# Designing a minibinder for the acidic face of a flavodoxin

The surface our binder covers on Niallia flavodoxin is a cluster of loops, bearing small polar residues, methionines and aromatic rings, flanked by acidic side chains. The binder is a 94-residue, three-helix protein. All structures and outcomes here are computer predictions, not laboratory measurements.

Target sequence: MEIAVIYATMSGNTEAIADCIVEGLHRKNYSADIMEIPDIYTMEQVKNYDLVYLGLYTWGEGDFPEECLDMVDGLQGERWDGKHFALFGSGDRSYEHFCGALDRLKEILINRGAIVVAEPLRIEMAPDKEEEEEIFEYVKETLKGAKISNKV

Starting binder: MSEEERIRFLAELRRERRKVKRKFYPFYRAVEEKAKRIREKGEKNRNPKDYLHEEIFAAKEQELEERFEEVFERYPGGRELGEELLERRRSRRR

The predicted pose of the binder on its target:
């Protein structure tokens, strides 16, 4: 199973979540390629993977970060049948739609035939020690979901 | 540009982007911490993220463009490929 962790980060919060995901994967004897969203120029770079952890921070009231817009357009322009995604992100509770970009991204992926293997993981700012354990459990859940969904 | 030069060019752009973004992490974190303290105290002040993030973003993008220009000049065809990549990132209709 080919796994990628793909994310955008502004202040390092989303990067910290991604690092915990990578650690959780290593604890389960999986490796993953790590990429930042601005470095993705073609959807081929995403389609090579069976499970993609896709992470965003939310801009303002549920908007996508500007640096993510090209990738979101690319996702909307393709079919993702048989591909698994696990969404994560950092947000700010001072806005009405906490981590609202993740909900919009989930809808886009599902509408394009993708399987979103679990509820999006939502962290305010960077994860604390208790939240690190939540991320490890999220990795266990999403790996299980990707294995079950791969059955023909 | 040869395939090997293209790979090195893109890798160099990635390294510069990461350096610049990480340089600006403390500024964004300071604003986030201030916003959190204001919220926790129940103060009805304007969220500093609504106006400070924009200024930090502009400074970050300016430095990124300057560093990218230096990379563009080090590679044959780098300006043409780099301008194409920058146009995609600055697309205003996406």
């Amino acid at each position: 199973m080919e796994i990628a962790v793909i994310y955008a980060t502004m202040s390092g919060n989303t990067e910290a979540i991604a690092d915990c995901i990578v650690e959780g994967l290593h604890r389960k004897n999986y490796s993953a390629d790590i990429m930042e969203i601005p470095d993705i120029y073609t959807m081929e770079q995403v389609k090579n993977y069976d499970l993609v952890y896709l992470g965003l921070y939310t801009w303002g009231e549920g908007d996508f970060p500007e640096e993510c817009l090209d990738m979101v357009d690319g996702l909307q322009g393709e079919r993702w049948d048989g591909k698994h995604f696990a969404l994560f992100g950092s947000g700010d509770r001072s806005y009405e739609h906490f981590c609202g970009a993740l909900d919009r991204l989930k809808e886009i992926l599902i509408n394009r035939g993708a399987i979103v293997v679990a509820e999006p993981l939502r962290i305010e700012m960077a994860p604390d020690k208790e939240e690190e354990e939540e991320i490890f459990e999220y990795v266990k859940e999403t790996l299980k979901g990707a294995k079950i969904s791969n059955k023909v | 540009m040869s395939e090997e030069e293209r790979i090195r060019f893109l890798a160099e752009l990635r390294r510069e982007r990461r350096k610049v973004k990480r340089k600006f992490y403390p500024f964004y974190r300071a604003v986030e911490e201030k916003a959190k303290r204001i919220r926790e105290k129940g103060e009805k002040n304007r969220n500093p993220k609504d106006y400070l993030h924009e200024e930090i973003f502009a400074a970050k993008e300016q430095e990124l463009e300057e560093r990218f220009e230096e990379v563009f000049e080090r590679y044959p065809g780098g300006r043409e490929l780099g301008e194409e990549l920058l146009e995609r990132r600055r697309s205003r209709r996406r």

Each candidate adds mutations to the current lead, initially the starting binder, and replaces it only if predicted to be better. Residues belong to the binder unless marked as the target's.

## 1. Positions 17 and 32

After Arg17 to Gln and Glu32 to Gln, how well is the binder predicted to bind?

Result: Probably less well than before. In helix 1, Arg17 loses its salt bridge to target Asp39, while Gln32 keeps the hydrogen bonds to target Ser11 and Asn13. The lost charge pairing may matter, but neither mutation is tested alone.

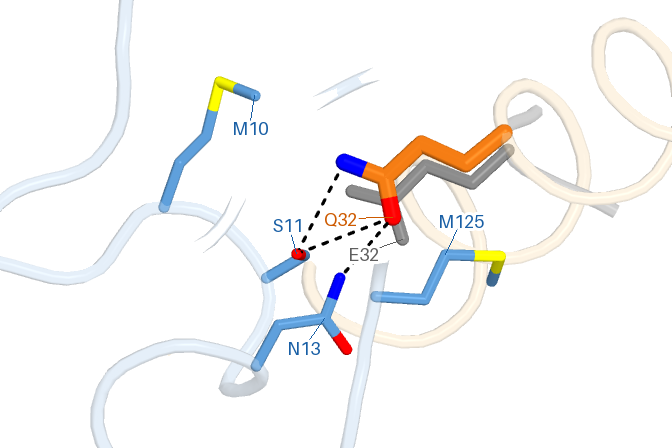
Glu32 to Gln near target Ser11, Asn13 and Met125, with the old side chain gray, the new one orange and target residues blue. Each close-up shows one of several predicted models, with close polar atoms joined by dashes; the text counts only contacts that most of the models share.

## 2. Positions 29 and 88

Would Arg29 to Gln with Arg88 to Ala disrupt predicted binding?

Result: Yes, severely, and no reliable binding arrangement emerges. In the current lead, Arg29 hydrogen-bonds to the backbone of target Ser11, while Arg88 in helix 3 only grazes target Asp70. Removing positive charges may also weaken attraction to this acidic surface.

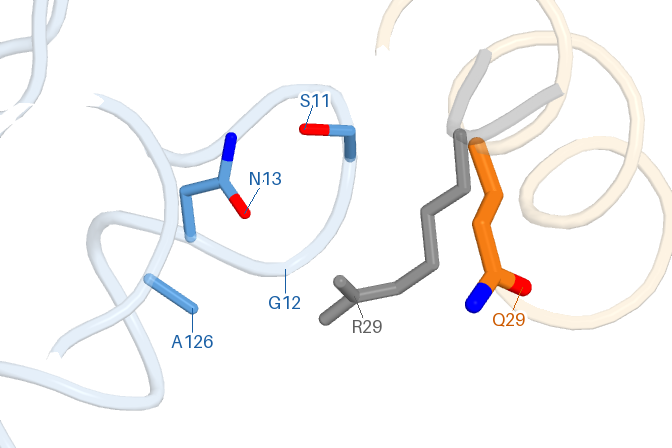
Arg29 to Gln, overlaid on the earlier pose, near target Ser11, Gly12 and Asn13.

## 3. Positions 22 and 25

Does Arg22 to Ala with Tyr25 to Trp raise predicted binding?

Result: It doesn't; it lowers it sharply, leaving the binder's placement uncertain. Arg22 normally forms a salt bridge with target Glu15, and Tyr25 lies along the target loop from Thr9 to Gly12. Alanine cannot make that bridge, and tryptophan may crowd the loop.

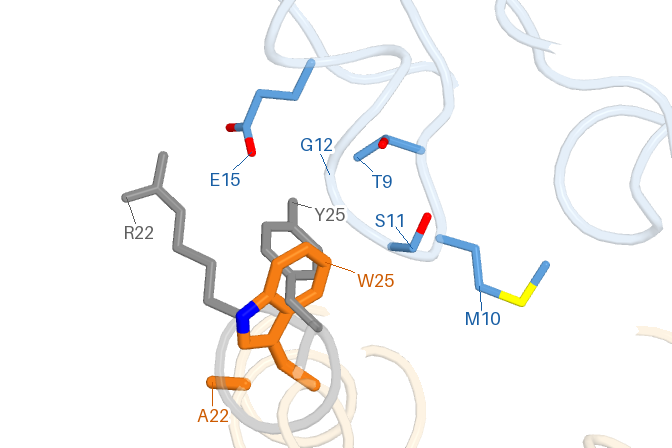
Tyr25 to Trp and Arg22 to Ala beside target Thr9 through Gly12 and Glu15.

## 4. Positions 14 and 17

Where does Arg14 to His with Arg17 to Glu land relative to the current lead?

Result: On par in the prediction, so the current lead stays. His14 adds a hydrogen bond to target Asp39, but Glu17 replaces a salt bridge there with like charges. The binder shifts, and new contacts, including a bridge from Lys21 to target Glu36, may compensate.

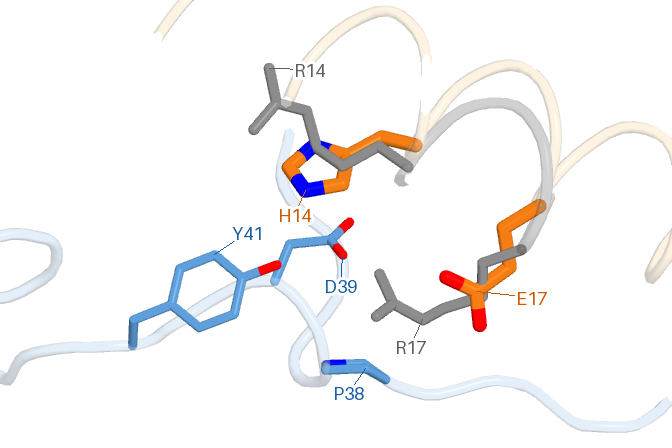
Arg14 to His and Arg17 to Glu near target Pro38, Asp39 and Tyr41.

## 5. Positions 32 and 94

Is any binding penalty predicted from Glu32 to Leu with Arg94 to Leu?

Result: Yes, a large one, with no dependable placement. Leucine cannot reproduce Glu32's hydrogen bonds to target Ser11 and Asn13. Since Arg94, at the chain's end, has no stable contact, position 32 is the likelier cause.

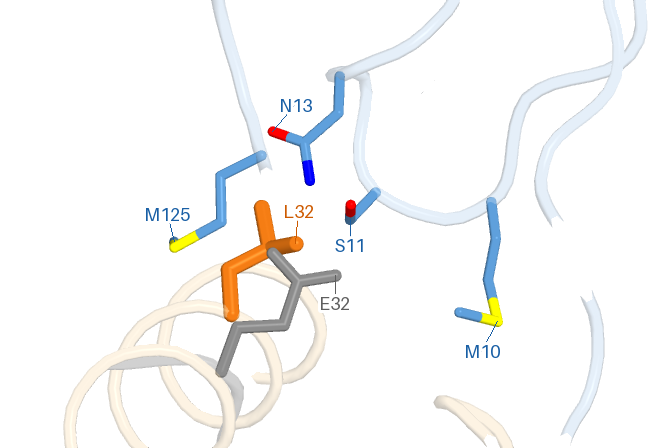
Glu32 to Leu, overlaid on the earlier pose, near target Ser11, Asn13 and Met125.

## 6. Positions 28 and 46

What is the predicted outcome of Tyr28 to Phe with Arg46 to Asn?

Result: An improvement, and this becomes the current lead. Phe28 rests against target Met10 and Ser11 just as tyrosine does, suggesting the hydroxyl is dispensable. Loop position 46 stays out of steady contact, while Lys21 trades its salt bridge with target Glu67 for one with target Glu15. These contacts don't clearly explain the gain.

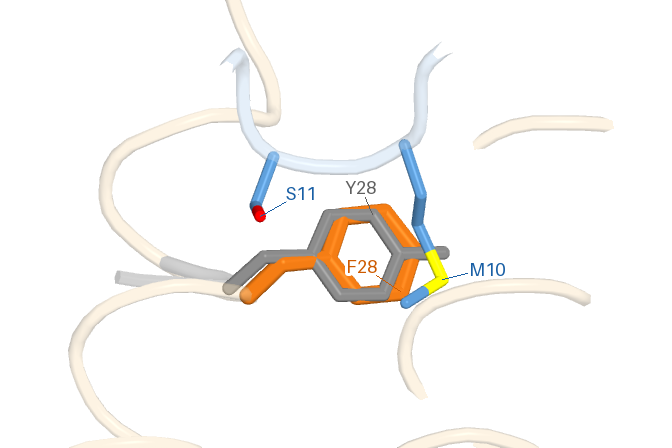
Tyr28 to Phe beside target Met10 and Ser11.

## 7. Positions 32 and 49

After Glu32 to Thr and Lys49 to Tyr, how well should we expect it to bind?

Result: Probably less well. Thr32 touches target Met125 but loses the hydrogen bonds to target Ser11 and Asn13, perhaps being too short. In helix 2, Tyr49 gives up lysine's salt bridge to target Asp92. Either loss could contribute.

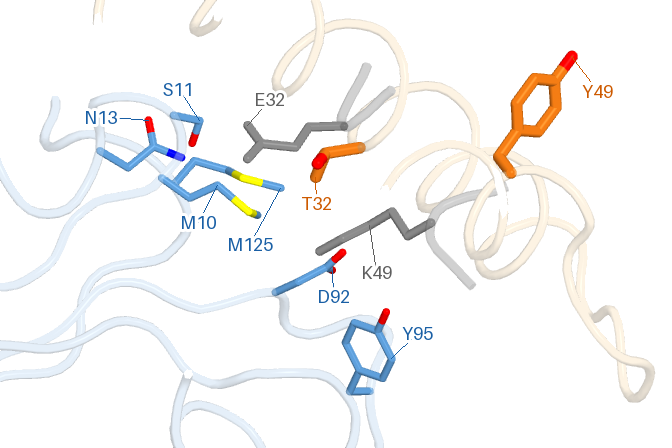
Glu32 to Thr and Lys49 to Tyr near target Ser11, Asn13, Asp92 and Met125.

## 8. Positions 14 and 28

Would Arg14 to Tyr with Phe28 to Tyr disrupt predicted binding?

Result: Yes, it weakens. Tyr14 gains a hydrogen bond to target Tyr41, and Tyr28 keeps the ring's contacts. However, the binder shifts, and Arg17 loses touch with target Glu36 and Pro38. A local gain may cost more elsewhere.

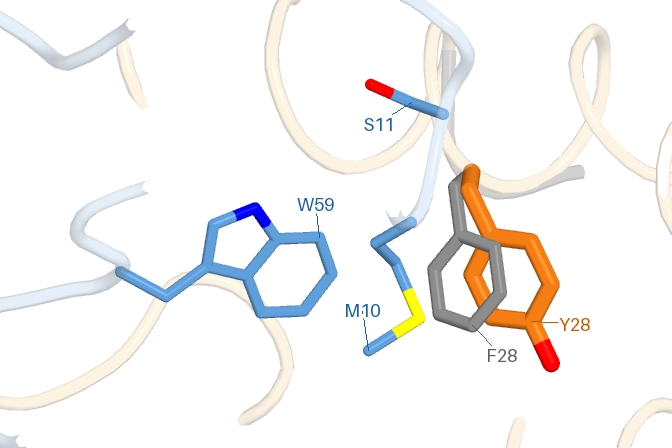
Phe28 to Tyr near target Met10, Ser11 and Trp59.

## 9. Positions 17 and 32

Does Arg17 to Met with Glu32 to Met raise predicted binding?

Result: It doesn't; it lowers it. Met17 abandons the salt bridges to target Glu36 and Asp39, Met32 exchanges its hydrogen bonds for contact with target Met125, and the binder shifts. Long, greasy side chains seem poor substitutes for this polar pair.

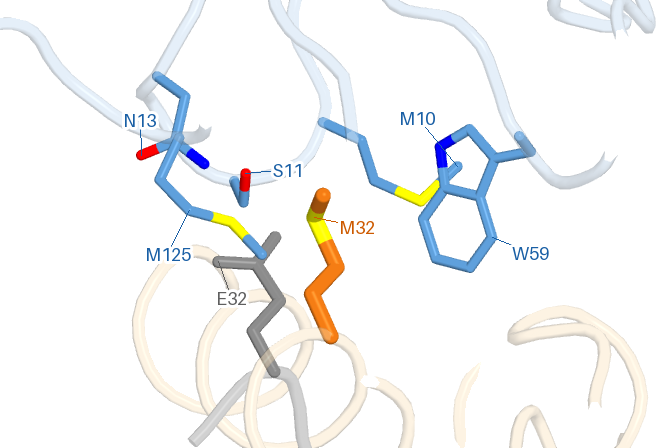
Glu32 to Met near target Ser11, Asn13 and Met125.

## 10. Positions 25 and 85

Where does Tyr25 to Met with Leu85 to Arg land?

Result: Above the current lead in the prediction, so both mutations carry forward. Met25 covers only target Ser11 and Gly12, surrendering tyrosine's wider packing and hydrogen bond to target Glu15. In helix 3, Arg85 retains contact with target Tyr41 and adds a salt bridge to target Asp70. Arginine plausibly suits this spot by offering both a packing surface and a charge, though either mutation could drive the gain.

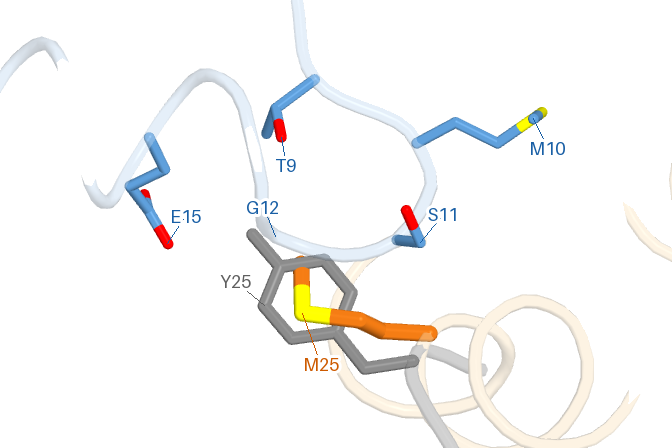
Tyr25 to Met beside target Thr9 through Gly12 and Glu15.

## 11. Positions 88 and 89

Is any penalty predicted from Arg88 to Leu with Arg89 to Lys?

Result: None, and no bonus either, so neither is kept. Neither arginine steadily contacts the target, nor does Leu88, while Lys89 leans on target Asp70. This end of helix 3 appears peripheral, pointing suspicion toward position 29 in candidate 2.

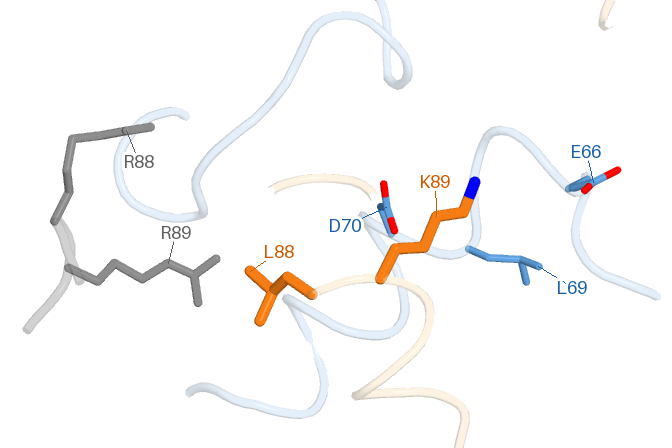
Arg89 to Lys and Arg88 to Leu near target Glu66, Leu69 and Asp70, with the old binder overlaid on the new pose.

## 12. Positions 50 and 89

What is the predicted outcome of Asp50 to Ser with Arg89 to Phe?

Result: A reduction. In helix 2, Asp50 hydrogen-bonds to target Tyr95, a link the shorter, uncharged serine loses. Phe89 merely brushes target Glu66, probably offering little in return.

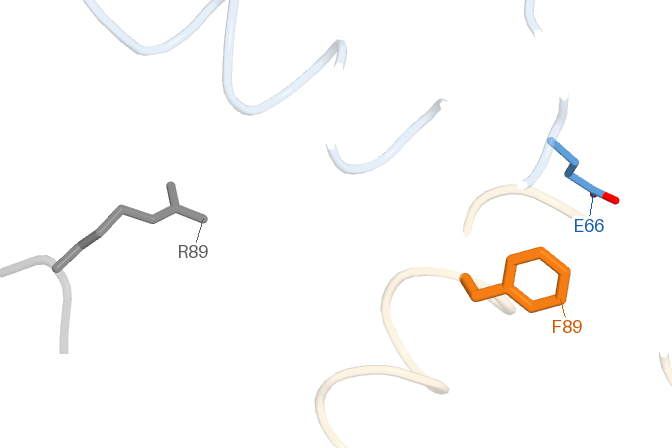
Arg89 to Phe near target Glu66, with the old binder overlaid on the new pose.

## 13. Positions 54 and 92

After Glu54 to Phe and Arg92 to Glu, how well is it predicted to bind?

Result: Probably far less well, with no trustworthy placement. Glu54 only skims target Trp59, and Arg92 has no lasting partner, so contacts don't explain this. Added bulk at 54 or charge repulsion at 92 might.

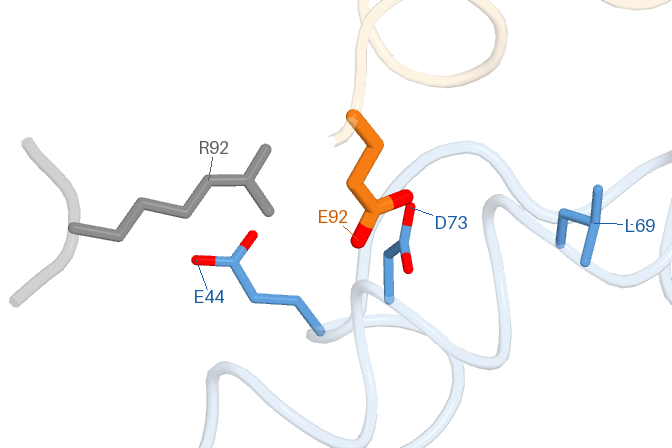
Arg92 to Glu, overlaid on the earlier pose, near target Glu44, Leu69 and Asp73.

## 14. Positions 28 and 29

Would Phe28 to Gln with Arg29 to Gln disrupt predicted binding?

Result: Yes, greatly. Gln28 still touches target Met10 and Ser11, and Gln29 keeps the backbone hydrogen bond. Elsewhere, His53 leaves target Met10 and Phe57 leaves target Glu66. The ring and the charge may matter in ways that contacts alone miss.

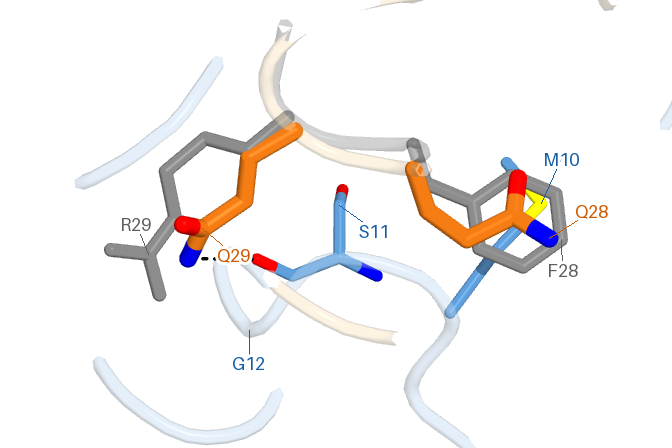
Phe28 to Gln and Arg29 to Gln beside target Met10, Ser11 and Gly12.

## 15. Positions 53 and 55

Does His53 to Asn with Glu55 to Val raise predicted binding?

Result: It does, giving a new current lead. In helix 2, Asn53 largely relinquishes histidine's packing against target Met10 and Trp59, and position 55 remains without a steady partner. Meanwhile, Glu32 settles against target Met125 and Asp50 against target Tyr95. A smaller side chain may improve the fit, or one fewer negative charge may reduce repulsion.

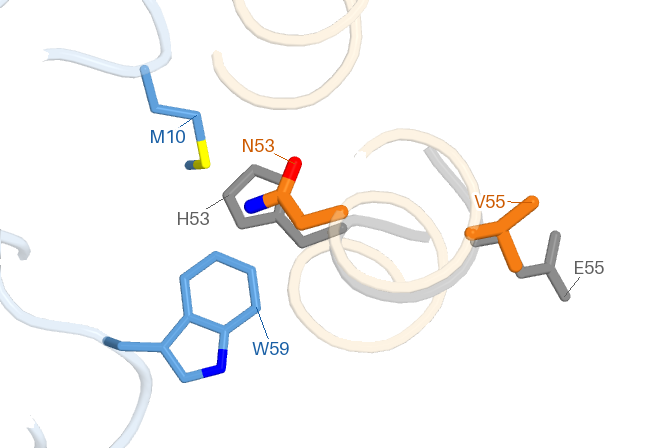
His53 to Asn and Glu55 to Val near target Met10 and Trp59.

## 16. Positions 14 and 28

Where does Arg14 to Asn with Phe28 to Ile land?

Result: Far below the current lead in the prediction. Asn14 gains a hydrogen bond to target Asp39, but Ile28 loses contact with target Ser11. The binder shifts, and Arg17 leaves target Glu36 for target Glu66 and Glu67. Branched isoleucine may cover the loop less well than a flat ring.

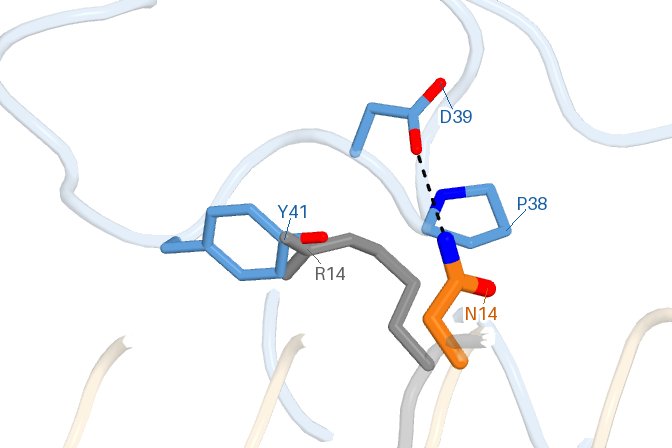
Arg14 to Asn near target Pro38, Asp39 and Tyr41, with the old binder overlaid on the new pose.

## The final design

Candidate 15 is the best overall, with a confidently modelled interface and predicted binding far better than the start. It carries Tyr25 to Met, Tyr28 to Phe, Arg46 to Asn, His53 to Asn, Glu55 to Val and Leu85 to Arg.

Final binder: MSEEERIRFLAELRRERRKVKRKFMPFFRAVEEKAKRIREKGEKNNNPKDYLNEVIFAAKEQELEERFEEVFERYPGGRELGEERLERRRSRRR

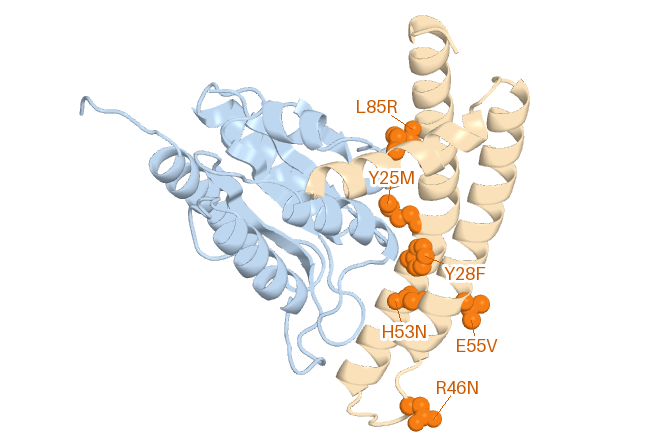
The final complex, with the target pale blue, the binder pale orange and side chains differing from the start as orange spheres.

## What does this target want?

Because mutations come in pairs, individual preferences are inferences. Around the target loop containing Met10 and Ser11, the predictions favor flexible Met25, aromatic Phe28, positive Arg29 and hydrogen-bonding Glu32. Every candidate replacing Arg29 or Glu32 fares worse.

Around that center, they favor positive side chains: Arg17, Arg18 and Lys21 facing target Glu15, Glu36 and Asp39; Arg39 and Lys49 facing target Asp92; Lys60 facing target Glu67; and Arg85 against target Tyr41. Asp50 supplies a hydrogen bond to target Tyr95, and Phe57 packs against target Trp59.

The predictions discourage tryptophan at 25, nonaromatic residues at 28, greasy or short residues at 32, and generally the removal of salt bridges, although reversing the charge at 17 is tolerated alongside His14. They do not favor extra contacts that pull the rest of the binder away from its partners.